Student: The residue that catches my eye is a histidine in the target's last helix, with two binder phenylalanines and a glutamate against it. The target is a Phd/YefM family antitoxin from a type II toxin-antitoxin system in Gammaproteobacteria.

The target sequence is: MQTVNSVDAKNSFGKVVMKAQSEPVCISKNGQAVAVMMSMDEYESIQSLREQLLHQRLDKALDDVQAGRVRDGLEVHEDMRKKYFNGQV

The starting 89-residue minibinder is: MKYTRQQIKDKLEGLLADYAPIEGNVPDGSLEEIMEYLIDELGVEDKDVLEEIFEMIFEKLDVEDKEEKFERIHDLAEEIADIVEEALQ

Tutor: That is the target's His77. The site spans two target helices and the short strand between them, which pairs with a binder strand. Every structure and outcome we discuss is computed, not measured.

Student: In the first trial, would changing the binder's Glu13 to Ile, Asn25 to Gln and Lys66 to Leu make it better?

Tutor: Probably not; it looks worse. Ile13 still meets the target's Leu54 but cannot keep the salt bridge to Arg50. Leu66 gives up the bridge to the target's Asp59 and only grazes Leu58. Gln25 rests on the target's Val70 as Asn did. The lost charge pairs are the likely cost, though no substitution is isolated.

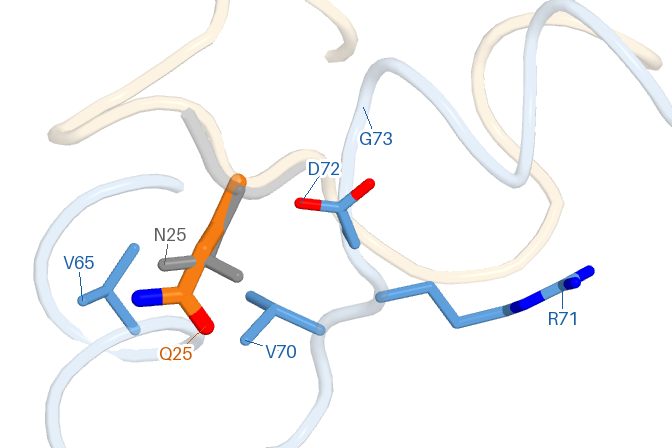
Asn25 to Gln near the target's Val70, Arg71 and Asp72, with the old side chain gray, the new one orange and target residues blue. In every panel, a dashed line is a polar contact in that particular model; some don't hold up in repeat predictions, and the text doesn't count them.

Student: How does Phe54 to Asn, in the binder's third helix, compare with the starting design in affinity?

Tutor: It is predicted to outperform it, and becomes the current lead. Phe54 lay against the target's His77, Met80, Arg81 and Phe85. Asn54 covers less surface but hydrogen bonds with both the ring and backbone of His77. The binder's Tyr19 also gains a hydrogen bond to that histidine, while Glu55 loses one. A small polar neighbour appears to suit His77 better than a bulky ring.

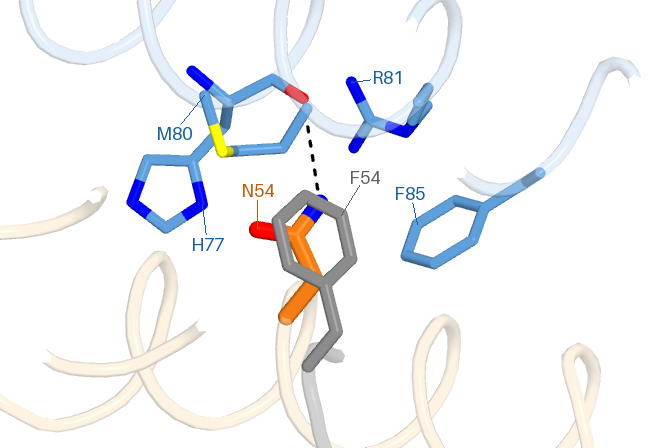
Phe54 to Asn beside the target's His77, Met80, Arg81 and Phe85.

Student: With Tyr19 to Thr and Leu31 to Met, would the binder lose grip?

Tutor: No, its predicted grip stays about the same, so the lead stands. Thr19, in the first helix, no longer reaches the target's His77. Met31, in the second, keeps the target's Val76 but leaves His77 and Met80. The contacts don't explain why these losses cost so little.

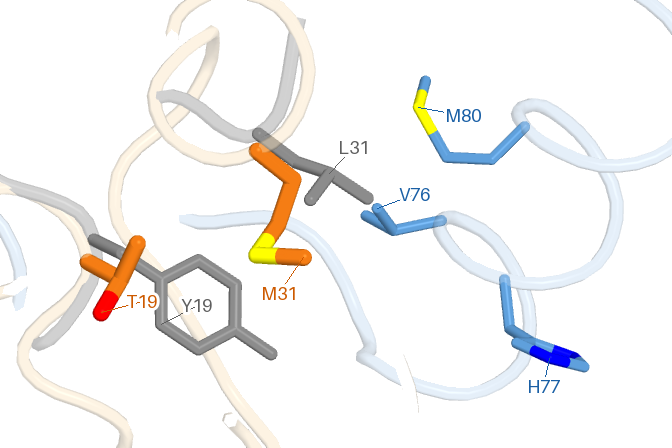
Leu31 to Met and Tyr19 to Thr, with the target's Val76, His77 and Met80.

Student: Would Asp48 to Glu bind more weakly than the current lead, or more strongly?

Tutor: Probably neither; the predictions are roughly equal, and it is set aside. Neither acid makes lasting contact with the target from this spot in the third helix, and the charge is unchanged.

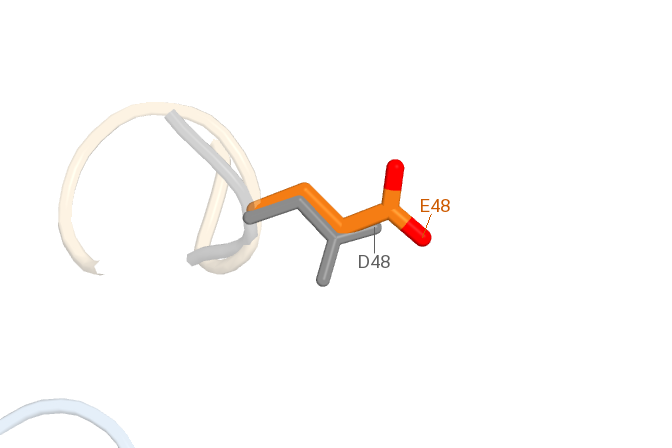
Asp48 to Glu, with no target residue close enough to draw.

Student: What does Glu23 to Ala do to affinity?

Tutor: Nothing meaningful; predicted affinity holds steady, and Glu23 stays. It sits in the loop before the binder's strand, and neither side chain engages the target, so its charge seems dispensable.

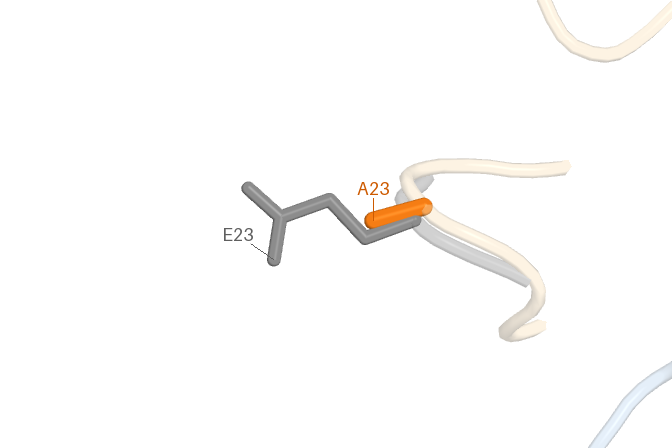
Glu23 to Ala, with no target residue near enough to show.

Student: How does Leu50 to Asp alter the way the binder recognises the target?

Tutor: Predicted recognition is unchanged, so Leu50 remains. Both side chains touch the target's Phe85 from the third helix. Burying an acid against an aromatic ring is usually costly, which suggests this contact is at the exposed rim.

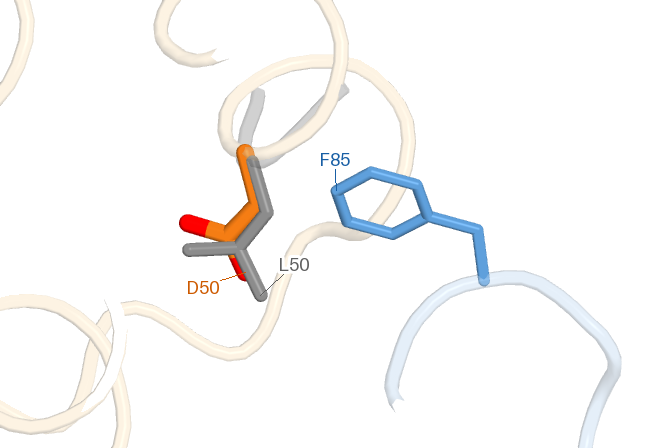
Leu50 to Asp next to the target's Phe85.

Student: Would Asp10 to Leu, Gly24 to Asn and His74 to Tyr make the binder better?

Tutor: Probably not; it looks unchanged, and none is kept. Leu10 still touches the target's Arg50, without the salt bridge. Tyr74 trades a hydrogen bond to the target's Glu51 for contact with its Leu54. In the loop, Asn24 keeps the backbone bond to the target's Gly73 and adds hydrogen bonds to Asp72 and the Leu74 backbone. Gains and losses may cancel.

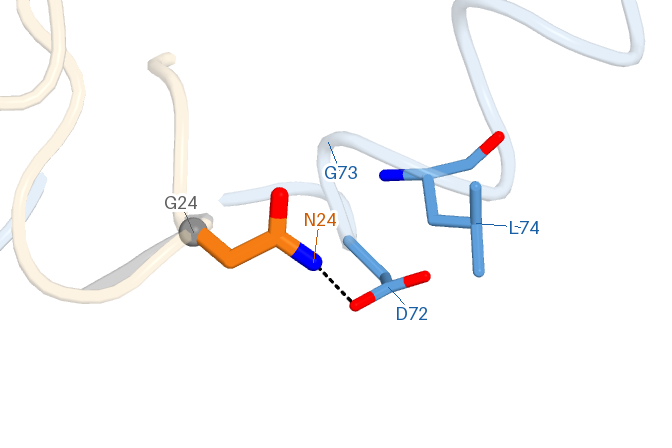
Gly24 to Asn beside the target's Asp72, Gly73 and Leu74.

Student: How does the trial with Leu15 to Ile and Glu51 to Arg compare with the current lead?

Tutor: Its predicted affinity falls short. Either residue at binder position 15 only brushes the target's Arg57. The binder's Glu51, though, formed a salt bridge with the target's Arg81. Arginine keeps the contact with the target's Phe85 but puts like charges together, the likelier cause. The binder's Tyr19 and Leu31 also slip off His77.

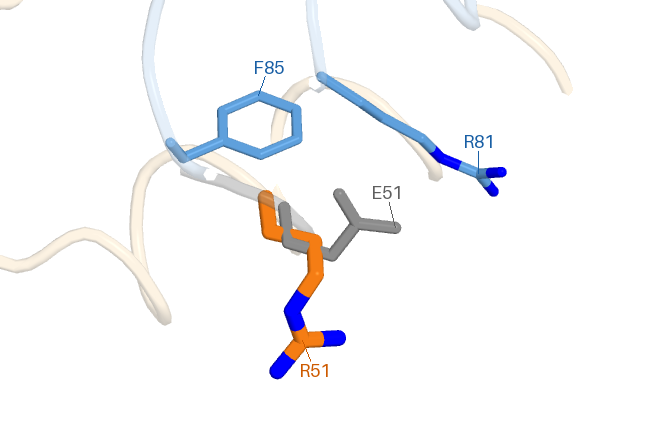
Glu51 to Arg with the target's Arg81 and Phe85.

Student: Would Leu31 to Met, Glu32 to Ala and Ile39 to Leu, all in the second helix, cost the binder grip?

Tutor: Yes, its grip is expected to loosen. Met31 keeps the target's Val76 and Met80 but loses His77, as does the binder's Tyr19. Ala32 hardly reaches the target's Met80, where glutamate lay against it, while Leu39 still meets Tyr84. Met31 appeared earlier in a neutral trial, so shortening residue 32 is a plausible but unproven cause.

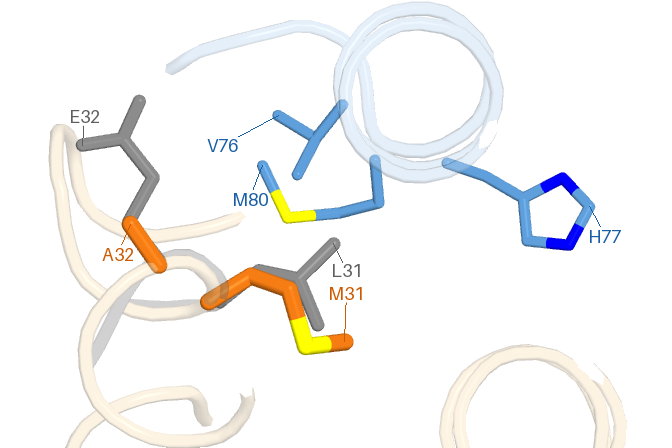
Leu31 to Met and Glu32 to Ala facing the target's Val76, His77 and Met80.

Student: Would Met35 to Val bind more weakly or more strongly?

Tutor: Probably neither; the two are modelled as roughly equal, and Met35 stays. Methionine touches the target's Met80 from the second helix, while valine also meets Tyr84 and Phe85. Either nonpolar side chain seems adequate for this greasy patch.

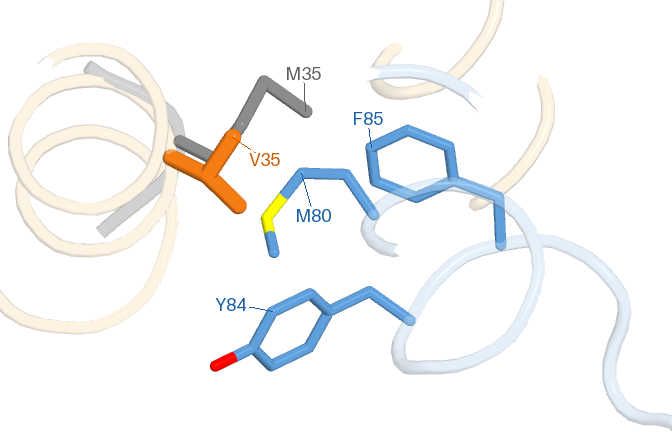
Met35 to Val among the target's Met80, Tyr84 and Phe85.

Student: What does Ala17 to Trp do to affinity?

Tutor: It lowers predicted affinity sharply. Ala17, in the first helix, fits against the target's Arg57 and Leu58. With tryptophan, no reliable bound arrangement emerges, so there are no new contacts to read. Presumably the ring is too large for the space between the helices.

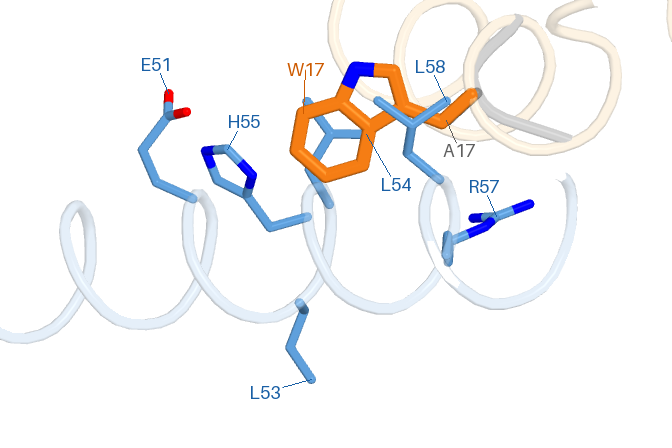
Ala17 to Trp, overlaid on the earlier design's pose, with the target's Leu54, Arg57 and Leu58 among the residues drawn.

Student: How do Asp48 to Glu, Lys69 to Tyr and Phe70 to Leu alter recognition?

Tutor: Predicted recognition improves, and all three enter the current lead. In the fourth helix, Tyr69 settles against the target's Leu58, which lysine only skimmed. Leu70 keeps the target's Leu54 and His55 and exchanges its Glu51 for Leu58. Glu48 makes no lasting contact here and was neutral alone, so better nonpolar cover of Leu58 probably explains the gain, though the other two substitutions cannot be separated.

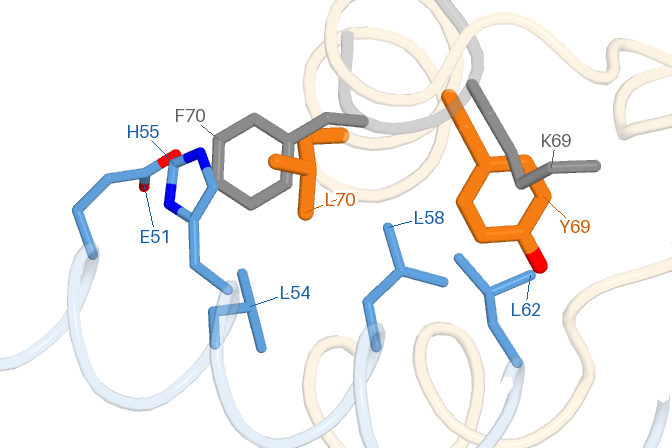
Phe70 to Leu and Lys69 to Tyr near the target's Leu54, His55 and Leu58.

Student: Would Tyr19 to Arg, Pro27 to Ala and Glu32 to Val make the binder better?

Tutor: Probably not; it looks far worse. Arg19 loses the hydrogen bond and ring contact with the target's His77. Ala27, in the strand, keeps the target's Ala61 but not Val65. Val32 scarcely meets the target's Met80 and forfeits the salt bridge Glu32 makes with Arg71 in this lead. Several parts of the interface suffer together, so the blame is uncertain.

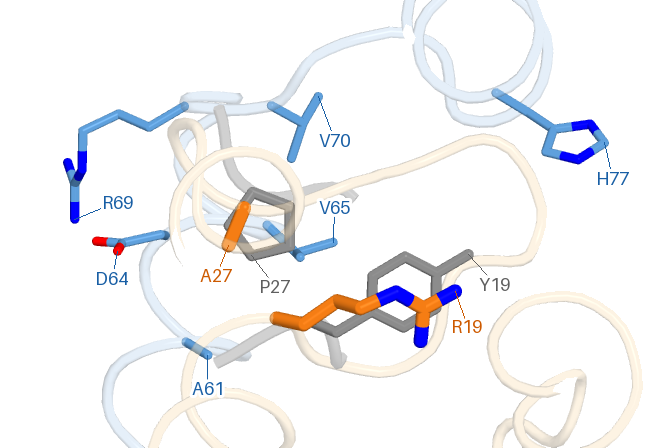
Pro27 to Ala and Tyr19 to Arg, with target residues including Ala61, Val65 and His77.

Student: How does the variant with Asp18 to Met, Leu31 to Glu and Met35 to Trp compare with the current lead?

Tutor: It is predicted to fall short. Met18 stays against the target's Arg57 without the salt bridge. Glu31 takes over the bridge to the target's Arg71 from the binder's Glu32, but abandons His77 and Met80. Trp35 retains the target's Met80 and loses Tyr84, and the binder's Tyr19 leaves His77. Charge and bulk may disturb this largely nonpolar patch.

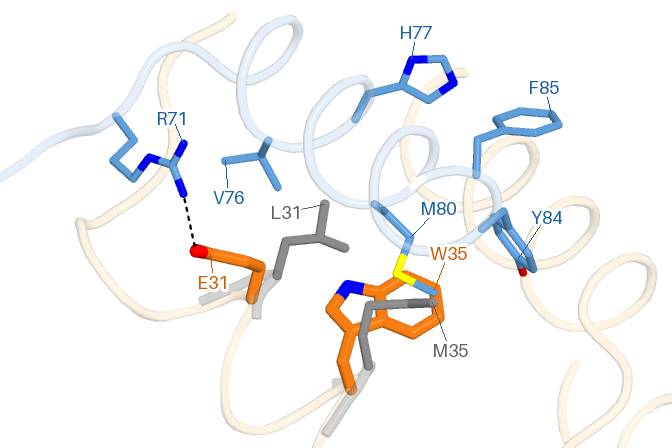
Leu31 to Glu and Met35 to Trp, with target residues including Arg71, Val76, Met80 and Tyr84.

Student: With Asp18 to Leu and Ile39 to Ala, would the binder lose grip?

Tutor: No, its predicted grip tightens, and this becomes the current lead. Leu18, in the first helix, gives up the salt bridge to the target's Arg57 yet stays against it, perhaps along the arginine's hydrocarbon stem. Ala39 still touches the target's Tyr84, and the binder's Asp10 and Pro27 gain contact with Arg50 and Asp64, respectively. Neither substitution can be credited alone.

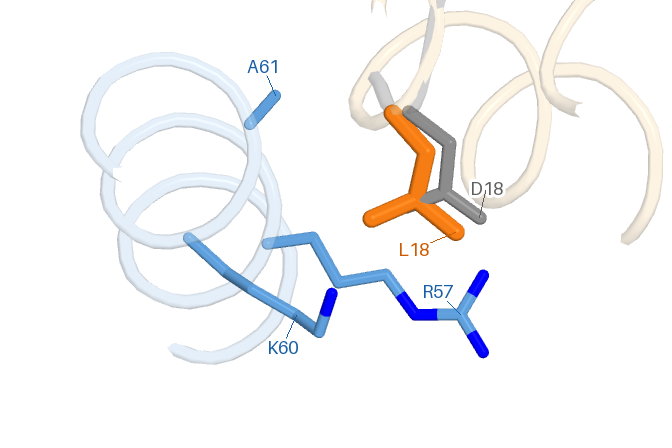
Asp18 to Leu near the target's Arg57, Lys60 and Ala61.

Student: Would Tyr19 to Lys with Tyr69 to Asn bind more weakly or more strongly?

Tutor: Much more weakly, the predictions say. Lys19 loses the target's His77, and Asn69 offers its Leu58 little cover. Threonine at binder position 19 was tolerated, so losing that tyrosine's contacts is unlikely to be the whole explanation. A positive charge there, or uncovering Leu58, may add to the damage.

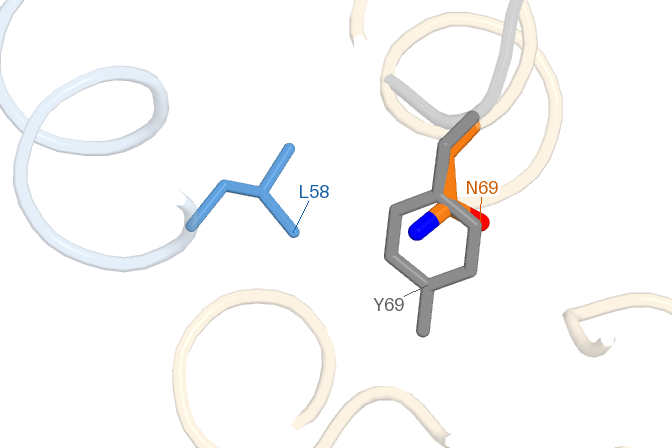
Tyr69 to Asn beside the target's Leu58.

Student: Which design is best overall?

Tutor: The one carrying Asp18 to Leu, Ile39 to Ala, Asp48 to Glu, Phe54 to Asn, Lys69 to Tyr and Phe70 to Leu. It is predicted to bind far better than the start, with a confidently modelled interface.

Its sequence is: MKYTRQQIKDKLEGLLALYAPIEGNVPDGSLEEIMEYLADELGVEDKEVLEEINEMIFEKLDVEDKEEYLERIHDLAEEIADIVEEALQ

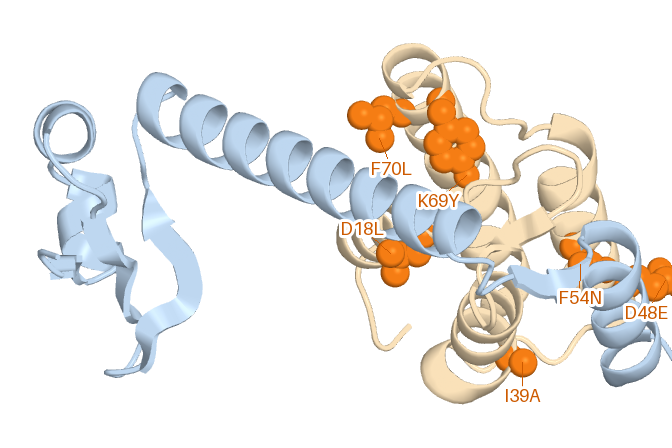
The final complex, with the target pale blue, the binder pale orange and side chains that differ from the start as orange spheres.

Student: So what does this target want from a binder?

Tutor: The predictions favor hydrogen-bonding partners for the target's His77, above all asparagine at binder position 54, accompanied by Tyr19. They favor nonpolar cover for the target's Leu54 and Leu58, supplied by Tyr69 and Leu70, and for its Val76, Met80 and Tyr84, supplied by Leu31, Met35 and Ala39. Leucine at binder position 18 appears to suit the target's Arg57.

Backbone bonds from binder residues 24, 26 and 28 hold the target's strand region. Around these, the favored designs keep salt bridges from the binder's Glu13, Glu32, Glu51 and Lys66 to the target's Arg50, Arg71, Arg81 and Asp59, respectively.

The clearest thing to avoid is bulk at binder position 17. With less certainty, since these substitutions came in groups, the predictions disfavor positive charge at binder positions 19 and 51, an acid at 31, and short side chains at 32 and 69.